Scientist: The target is ClpS, a bacterial adapter protein that delivers substrates to the ATP-dependent Clp protease, and the binder is a nanobody.

The target sequence is: MPKGKPRAKPEGDVEVVTEKGTRTEKPRLWRVILHNDDYTTMEFVIEVLTSVFNKTAAEATDLMWQVHRRGACVAGVYTHEVAETKIGRVEAMAREAEFPFLATMERDE

The starting nanobody is: QVQLQESGGGLVQPGGSLRLSCAASGSISSLLLMGWYRQAPGKQREQVATILMYGSINYADSVKGRFTISRDNAKNTVYLQMNSLKPEDTAVYYCNAVKLDEDYELEESWGQGTQVTVSS

Folding the sequences together gives this model.
Amino acid sequence: MPKGKPRAKPEGDVEVVTEKGTRTEKPRLWRVILHNDDYTTMEFVIEVLTSVFNKTAAEATDLMWQVHRRGACVAGVYTHEVAETKIGRVEAMAREAEFPFLATMERDE
Amino acid sequence: QVQLQESGGGLVQPGGSLRLSCAASGSISSLLLMGWYRQAPGKQREQVATILMYGSINYADSVKGRFTISRDNAKNTVYLQMNSLKPEDTAVYYCNAVKLDEDYELEESWGQGTQVTVSS
């Protein structure tokens, strides 16, 4: 819901932060981050990248190696609602497969 | 190398059903996906359905709701249940598998194909 937008104002009446950035030419974007752990298989990471983030098998393999070697990768950049939905899908897949695989999101600045 | 053996093709009347099977053998550890493609005469091979190791499934739009892919991990076998068959489904159906090799490079394997014919 959310799309409401209080942001801090410069005056003393400011009790809320209005939803801002609304004056930018582009919607604010969020990067989804996939994190390495010692239990999640390489095949599972590739499956997440292909099925949730629409990567080709080759792209997913490269990103899987980035997760393995660097500890994390950016799986994609989306609006807030889309990023939340994709994280929810990753969480459901990880829960079903019983992996501790973690996905998070942060502002793409 | 992965070896793929298809079975279950044949001749069926419109509206009928067939179930294809594809058994994988050989170097089958680290399979990422298995699936089915088909090729009708004079057309390019097209994806029909794929199933990934952890259960993600994708179907071509033309078969959604009529075809179901499933996998028996204990037998390393995938199945394609084809219901409500149409003459347009007539094709050679090929099993496909993709795995990571020991160098973590993608390796693709194909079966020899099984003919499906839907005709009165």

Where is the site?

Colleague: It is mostly helical, taking in the target's Met42, Glu43, Phe44, Ile46, Glu47, Thr50, Ser51, Ala57, Ala58, Thr61, Trp65, Met93 and Ala97, with Thr41 and Phe99 in loops. All three CDRs reach it. Numbering runs sequentially along each chain, without an antibody scheme. Every structure and binding effect here is computed, not measured.

Scientist: Each step makes a mutation in the incumbent, the best design so far. What does L52N do in CDR2?

Colleague: It is predicted to impair binding severely. The binder's Leu52 rests against the target's Glu47, whereas the asparagine variant cannot be placed reliably on the target. A small polar amide may be a poor cover for the carbon stem of that glutamate.

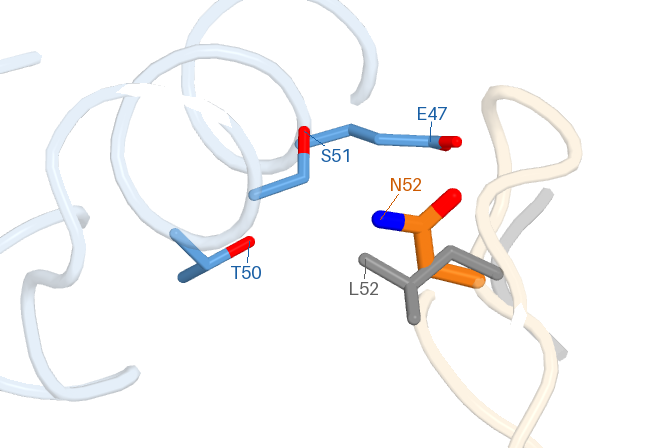
L52N is laid onto the earlier pose beside target Glu47, Thr50 and Ser51, with the old side chain gray, the new one orange and the target's residues blue. Only one of the repeated predictions is pictured each time, with dashes for its possible hydrogen bonds; only those that persist from model to model count as bonds in the text.

Scientist: And L100V, in CDR3?

Colleague: That is predicted to be damaging. Leu100 lies against the target's Ile46, while the shorter valine meets Met42 instead. Both are hydrophobic, so reach and shape are the likely difference.

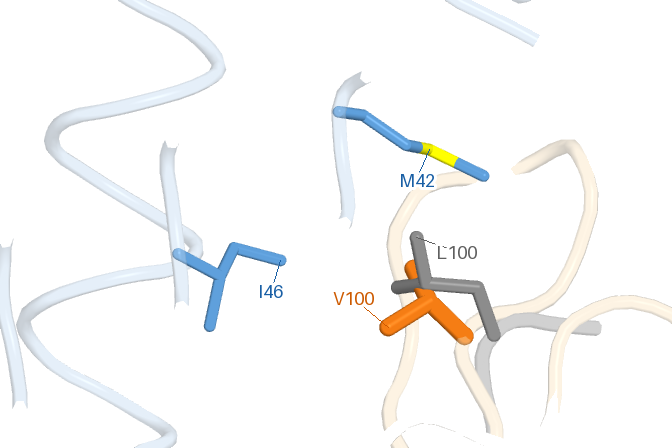
L100V is shown with target Met42 and Ile46, the old binder laid onto the new pose.

Scientist: How does Y54E fare in CDR2?

Colleague: It is predicted to be very damaging. Tyr54 hydrogen-bonds to the target's Thr41, nestles among Glu43, Phe44, Glu47, Ala97 and Phe99, and bonds to Glu47 through its backbone. With glutamate, no dependable binding arrangement emerges. Losing the ring and putting a negative charge near acidic residues could both contribute.

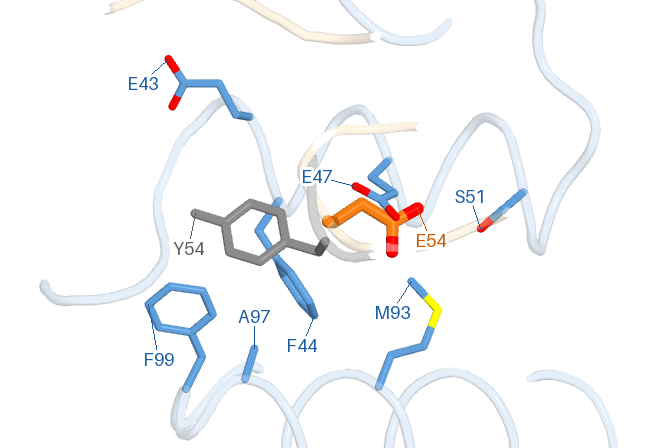
Y54E is laid onto the earlier pose among target Glu43, Phe44, Glu47, Ser51, Met93, Ala97 and Phe99.

Scientist: What about the opposite charge, Y54R?

Colleague: This too is predicted to impair binding greatly, and the nanobody's placement is again uncertain. Arginine could in principle pair with a glutamate, but neither charge replaces tyrosine. That suggests the ring's fit against the target's phenylalanines matters more than charge.

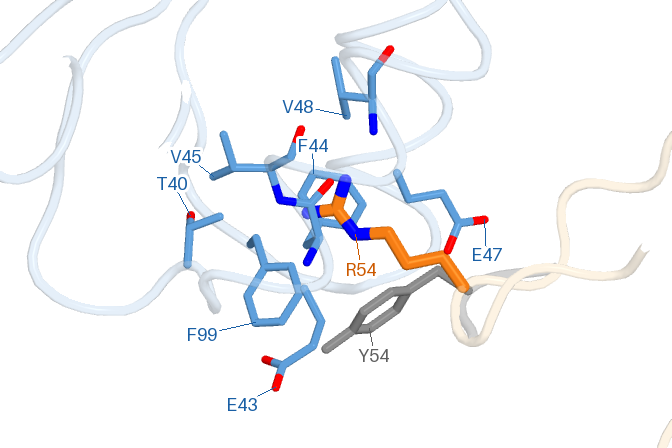
Y54R is laid onto the earlier pose among target Thr40, Glu43, Phe44, Val45, Glu47, Val48 and Phe99.

Scientist: What happens with L31F, in CDR1?

Colleague: The mutation is predicted to be advantageous, and it joins the incumbent. Leu31 only grazes the target's Glu43, and Phe31 has no persistent target contact. Elsewhere, the binder's Leu100 gains contact with Glu43, Ser30 loses its hydrogen bond to Glu43, and Tyr54 leaves Ala97. The loops may settle differently, but these contacts don't explain the gain.

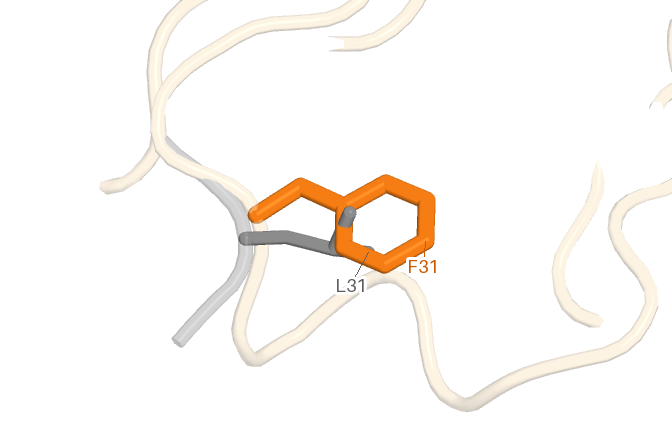
L31F is shown with no target residue close enough to draw.

Scientist: And L52F, in CDR2?

Colleague: Phenylalanine is predicted to improve binding, so it is carried forward alongside Phe31. It keeps leucine's contact with the target's Glu47 and extends to Thr50. The broad ring plausibly covers more of the helix, including the glutamate's carbon stem and the threonine's methyl group.

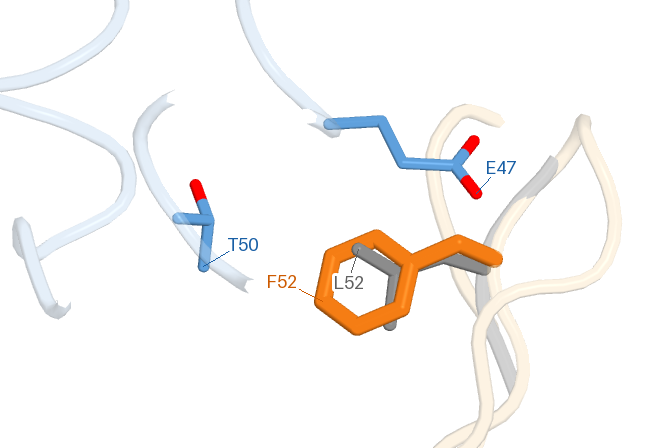
L52F is shown beside target Glu47 and Thr50.

Scientist: What does D103E do in CDR3?

Colleague: It is predicted to be tolerated, with no real change, and the incumbent keeps Asp103. Neither side chain stays in touch with the target, so adding a carbon while keeping the charge presumably alters little.

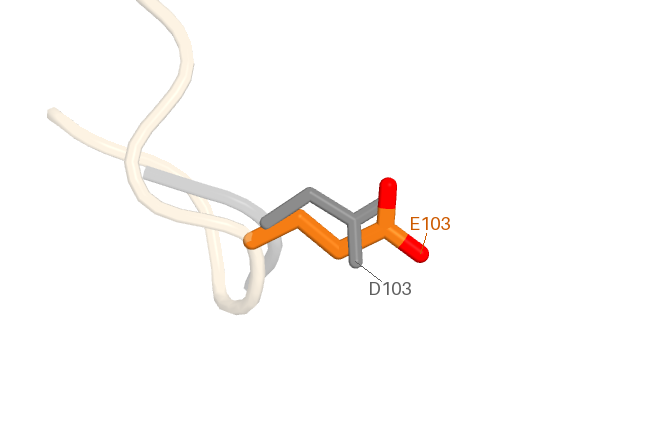
D103E is shown with no target residue near enough to draw.

Scientist: How about S56R, in CDR2?

Colleague: That one is predicted to be severely damaging. Ser56 sits against the target's Glu47 and hydrogen-bonds to it through both backbone and hydroxyl. Arginine keeps the backbone bond and the packing and reaches Met93, but loses the side-chain bond and forms no salt bridge. Its bulk and unpaired charge may be hard to accommodate.

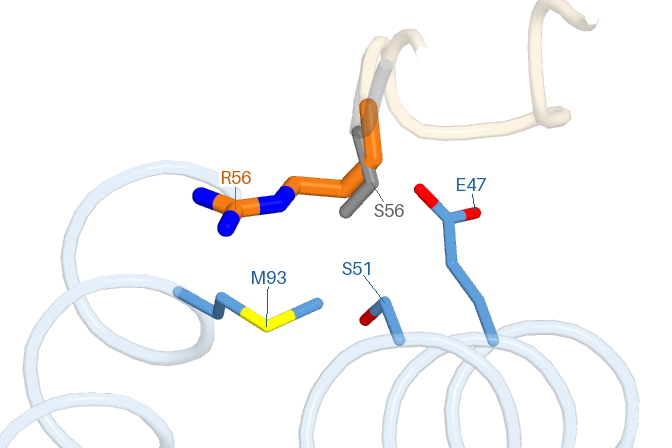
S56R is shown with target Glu47, Ser51 and Met93.

Scientist: What is the outcome for L100K?

Colleague: Lysine is predicted to impair binding. The incumbent's Leu100 touches the target's Glu43 and Ile46; lysine stays against Glu43 and forms a salt bridge with it, but leaves Ile46. The binder's Leu32 also loses Ile46, while Phe52 reaches Ser51 and Tyr104 gains packing and a hydrogen bond with Glu43. Those additions apparently don't repay uncovering the hydrophobic isoleucine.

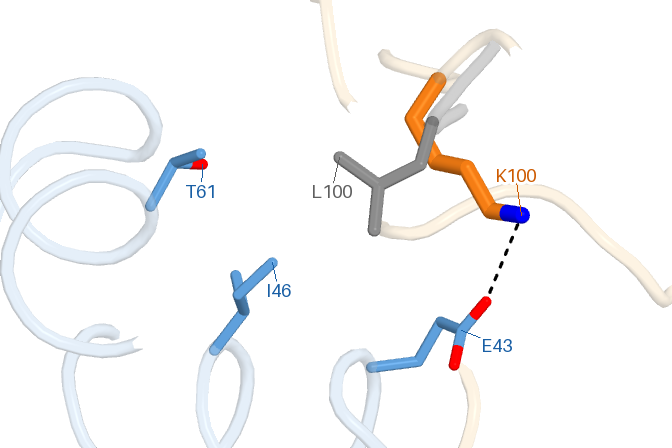
L100K is shown with target Glu43, Ile46 and Thr61.

Scientist: And L32Y, in CDR1?

Colleague: It is predicted to be highly damaging. Tyrosine touches the target's Glu43 and Ile46 just as leucine does, though the binder's Leu106 loses contact with Ala58. The larger ring might nudge CDR3 aside, but the contacts alone don't account for so large a penalty.

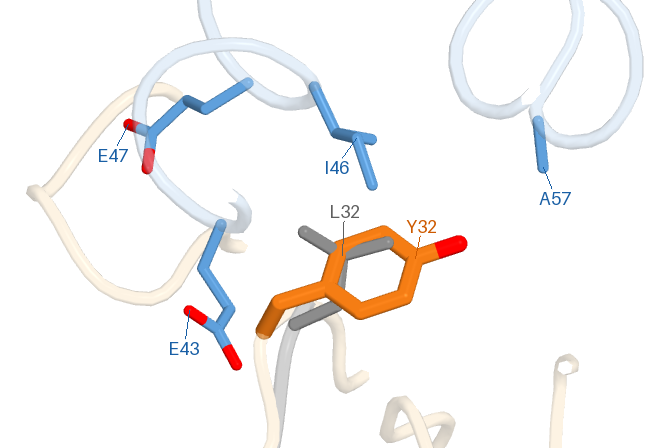
L32Y is shown with target Glu43, Ile46, Glu47 and Ala57.

Scientist: Where does S56T come out?

Colleague: Threonine is predicted to be tolerated, about level with the incumbent, which keeps serine. It preserves the packing and hydrogen bonds with the target's Glu47 and also touches Ser51. There seems to be room for an extra methyl group, but no reward for it.

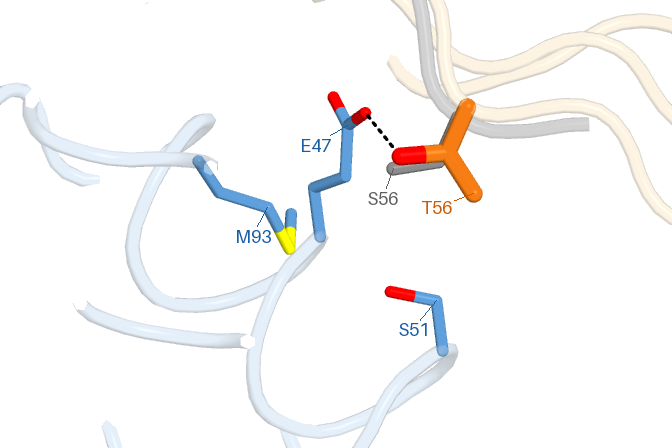
S56T is shown with target Glu47, Ser51 and Met93.

Scientist: What about F52R?

Colleague: The mutation is predicted to impair binding drastically. Phe52 covers the target's Glu47 and Thr50, while the arginine variant has no trustworthy placement. Despite the nearby acid, this position seems to call for a nonpolar surface more than a complementary charge.

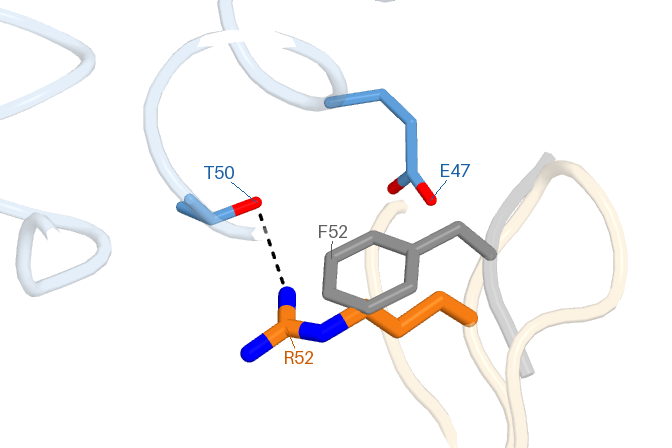
F52R is shown beside target Glu47 and Thr50.

Scientist: How does L100Y fare?

Colleague: Tyrosine here is predicted to be damaging. It holds on to the target's Ile46, and both touches and hydrogen-bonds to Thr61, but gives up Glu43. The binder's Phe52 also picks up Ser51. Since Ile46 remains in contact, merely touching it is not enough, and leucine's shape probably fits this space better.

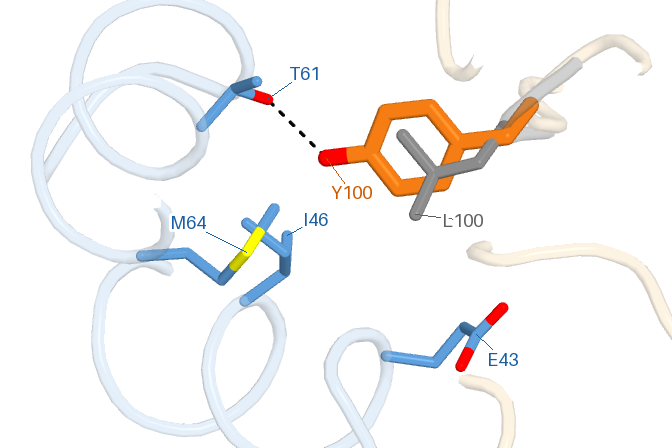
L100Y is shown with target Glu43, Ile46, Thr61 and Met64.

Scientist: And L100R?

Colleague: It is predicted to impair binding heavily. Arginine forms a salt bridge with the target's Glu43 but loses leucine's packing against both Glu43 and Ile46, and the binder's Leu106 comes away from Ala58. As with lysine, an ion pair seems a poor trade for a close hydrophobic fit.

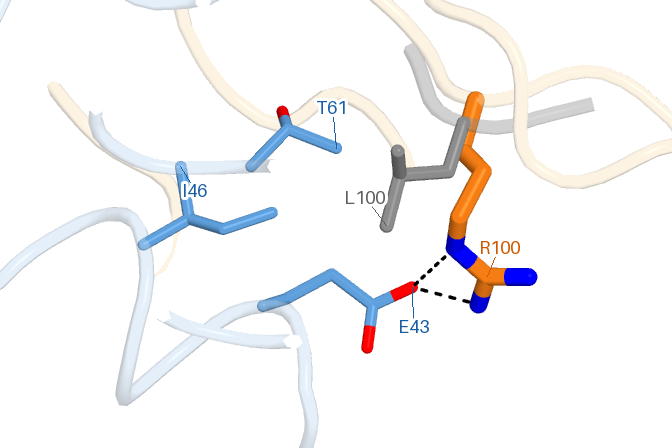
L100R is shown with target Glu43, Ile46 and Thr61.

Scientist: What does Y54I do?

Colleague: Isoleucine is predicted to be very damaging, and the model is unsure where this variant sits. It has no hydroxyl for the target's Thr41 and no flat ring to lay among Glu43, Phe44, Glu47 and Phe99. Hydrophobicity alone appears insufficient, though these mutations don't separate the ring's contribution from the hydroxyl's.

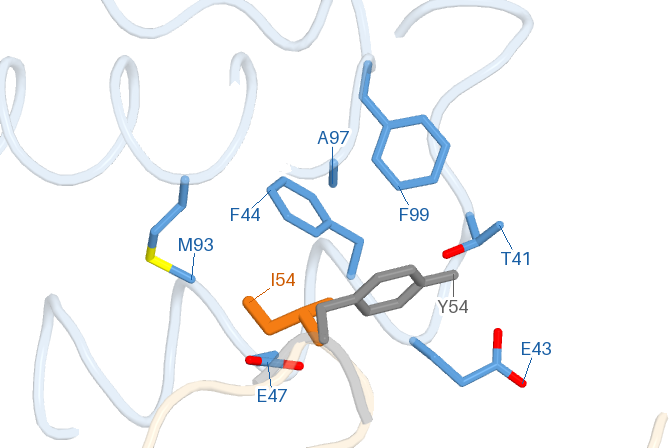
Y54I is laid onto the earlier pose among target Thr41, Glu43, Phe44, Glu47, Met93, Ala97 and Phe99.

Scientist: What comes of S56A?

Colleague: Alanine is predicted to be tolerated, with essentially no change, so the incumbent stands. It loses the hydroxyl's bond to the target's Glu47 but keeps the backbone bond and packing, while the binder's Phe52 and Asn58 gain contact with Ser51. The hydroxyl therefore looks dispensable, which points to bulk or charge as arginine's problem here.

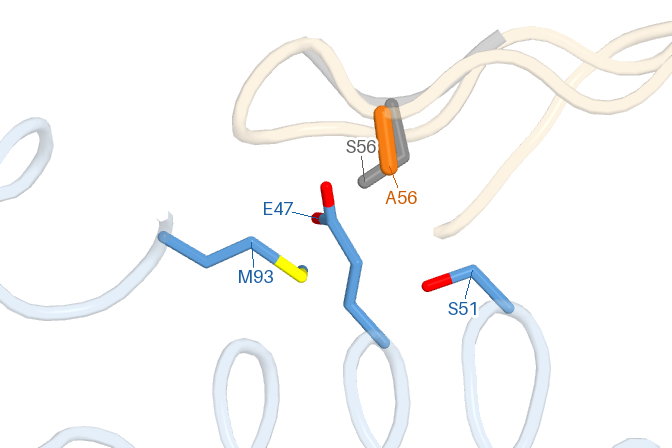
S56A is shown with target Glu47, Ser51 and Met93.

Scientist: And F52Y?

Colleague: This step is predicted to be tolerated but neutral, and phenylalanine stays. Tyrosine covers the target's Glu47 and Thr50 as before and also reaches Ser51. The shared ring probably does the work, with the hydroxyl adding little.

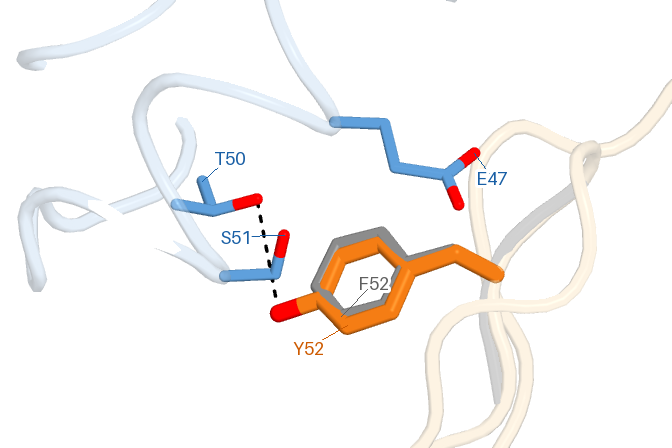
F52Y is shown with target Glu47, Thr50 and Ser51, the old binder laid onto the new pose.

Scientist: What about F52N?

Colleague: Asparagine is predicted to impair binding sharply. The ring that lies over the target's Glu47 and Thr50 is gone, and no reliable arrangement is found. This echoes L52N and supports a preference for a sizeable, largely nonpolar side chain.

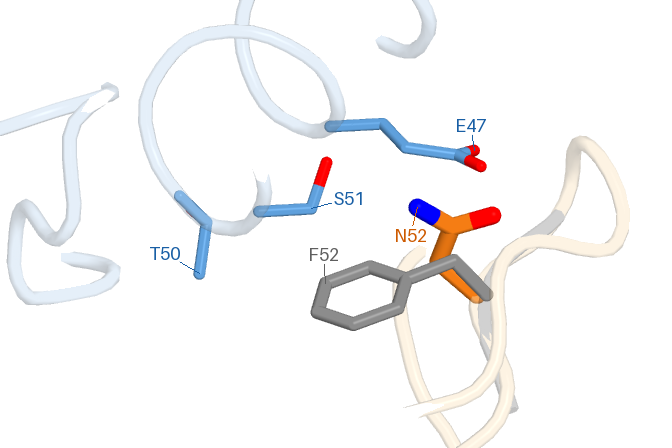
F52N is laid onto the earlier pose beside target Glu47, Thr50 and Ser51.

Scientist: Which design is best overall?

Colleague: The one carrying L31F and L52F. It is predicted to bind far better than the starting nanobody, and its interface is modelled with confidence.

Its sequence is: QVQLQESGGGLVQPGGSLRLSCAASGSISSFLLMGWYRQAPGKQREQVATIFMYGSINYADSVKGRFTISRDNAKNTVYLQMNSLKPEDTAVYYCNAVKLDEDYELEESWGQGTQVTVSS

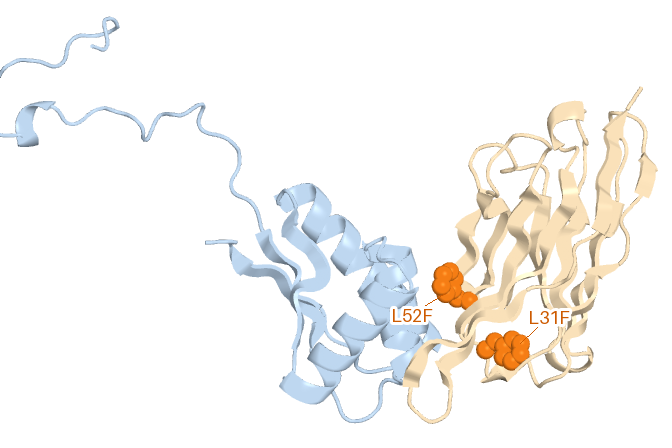
The whole final complex shows the target in pale blue and the binder in pale orange, with side chains that differ from the start as orange spheres.

Scientist: So what does this target want from a binder?

Colleague: The predictions favor close, largely nonpolar packing around the target's Glu43, Ile46 and Glu47. In CDR2, they favor tyrosine at 54, bonded to Thr41 and lying against Phe44 and Phe99, and phenylalanine or tyrosine at 52, over Glu47 and Thr50. The binder's backbone from Met53 to Ser56 hydrogen-bonds to Glu47, and position 56 suits a small residue: serine, threonine or alanine.

Leucine is preferred at binder positions 32 and 100, both against Glu43 and Ile46. Phenylalanine is favored at 31, apparently indirectly, and 103 accepts either acidic residue. The binder's Tyr104 meets Met42 and Trp65, and Leu106 meets Ala57 and Ala58, though neither is tested by mutation.

The predictions argue against replacing Tyr54, putting asparagine at 52, swapping either Leu32 or Leu100 for tyrosine, or shortening Leu100 to valine. They also disfavor adding positive charge just because the site carries glutamates: arginine at 52, 54, 56 or 100 and lysine at 100 are all predicted to impair binding, even where a salt bridge forms.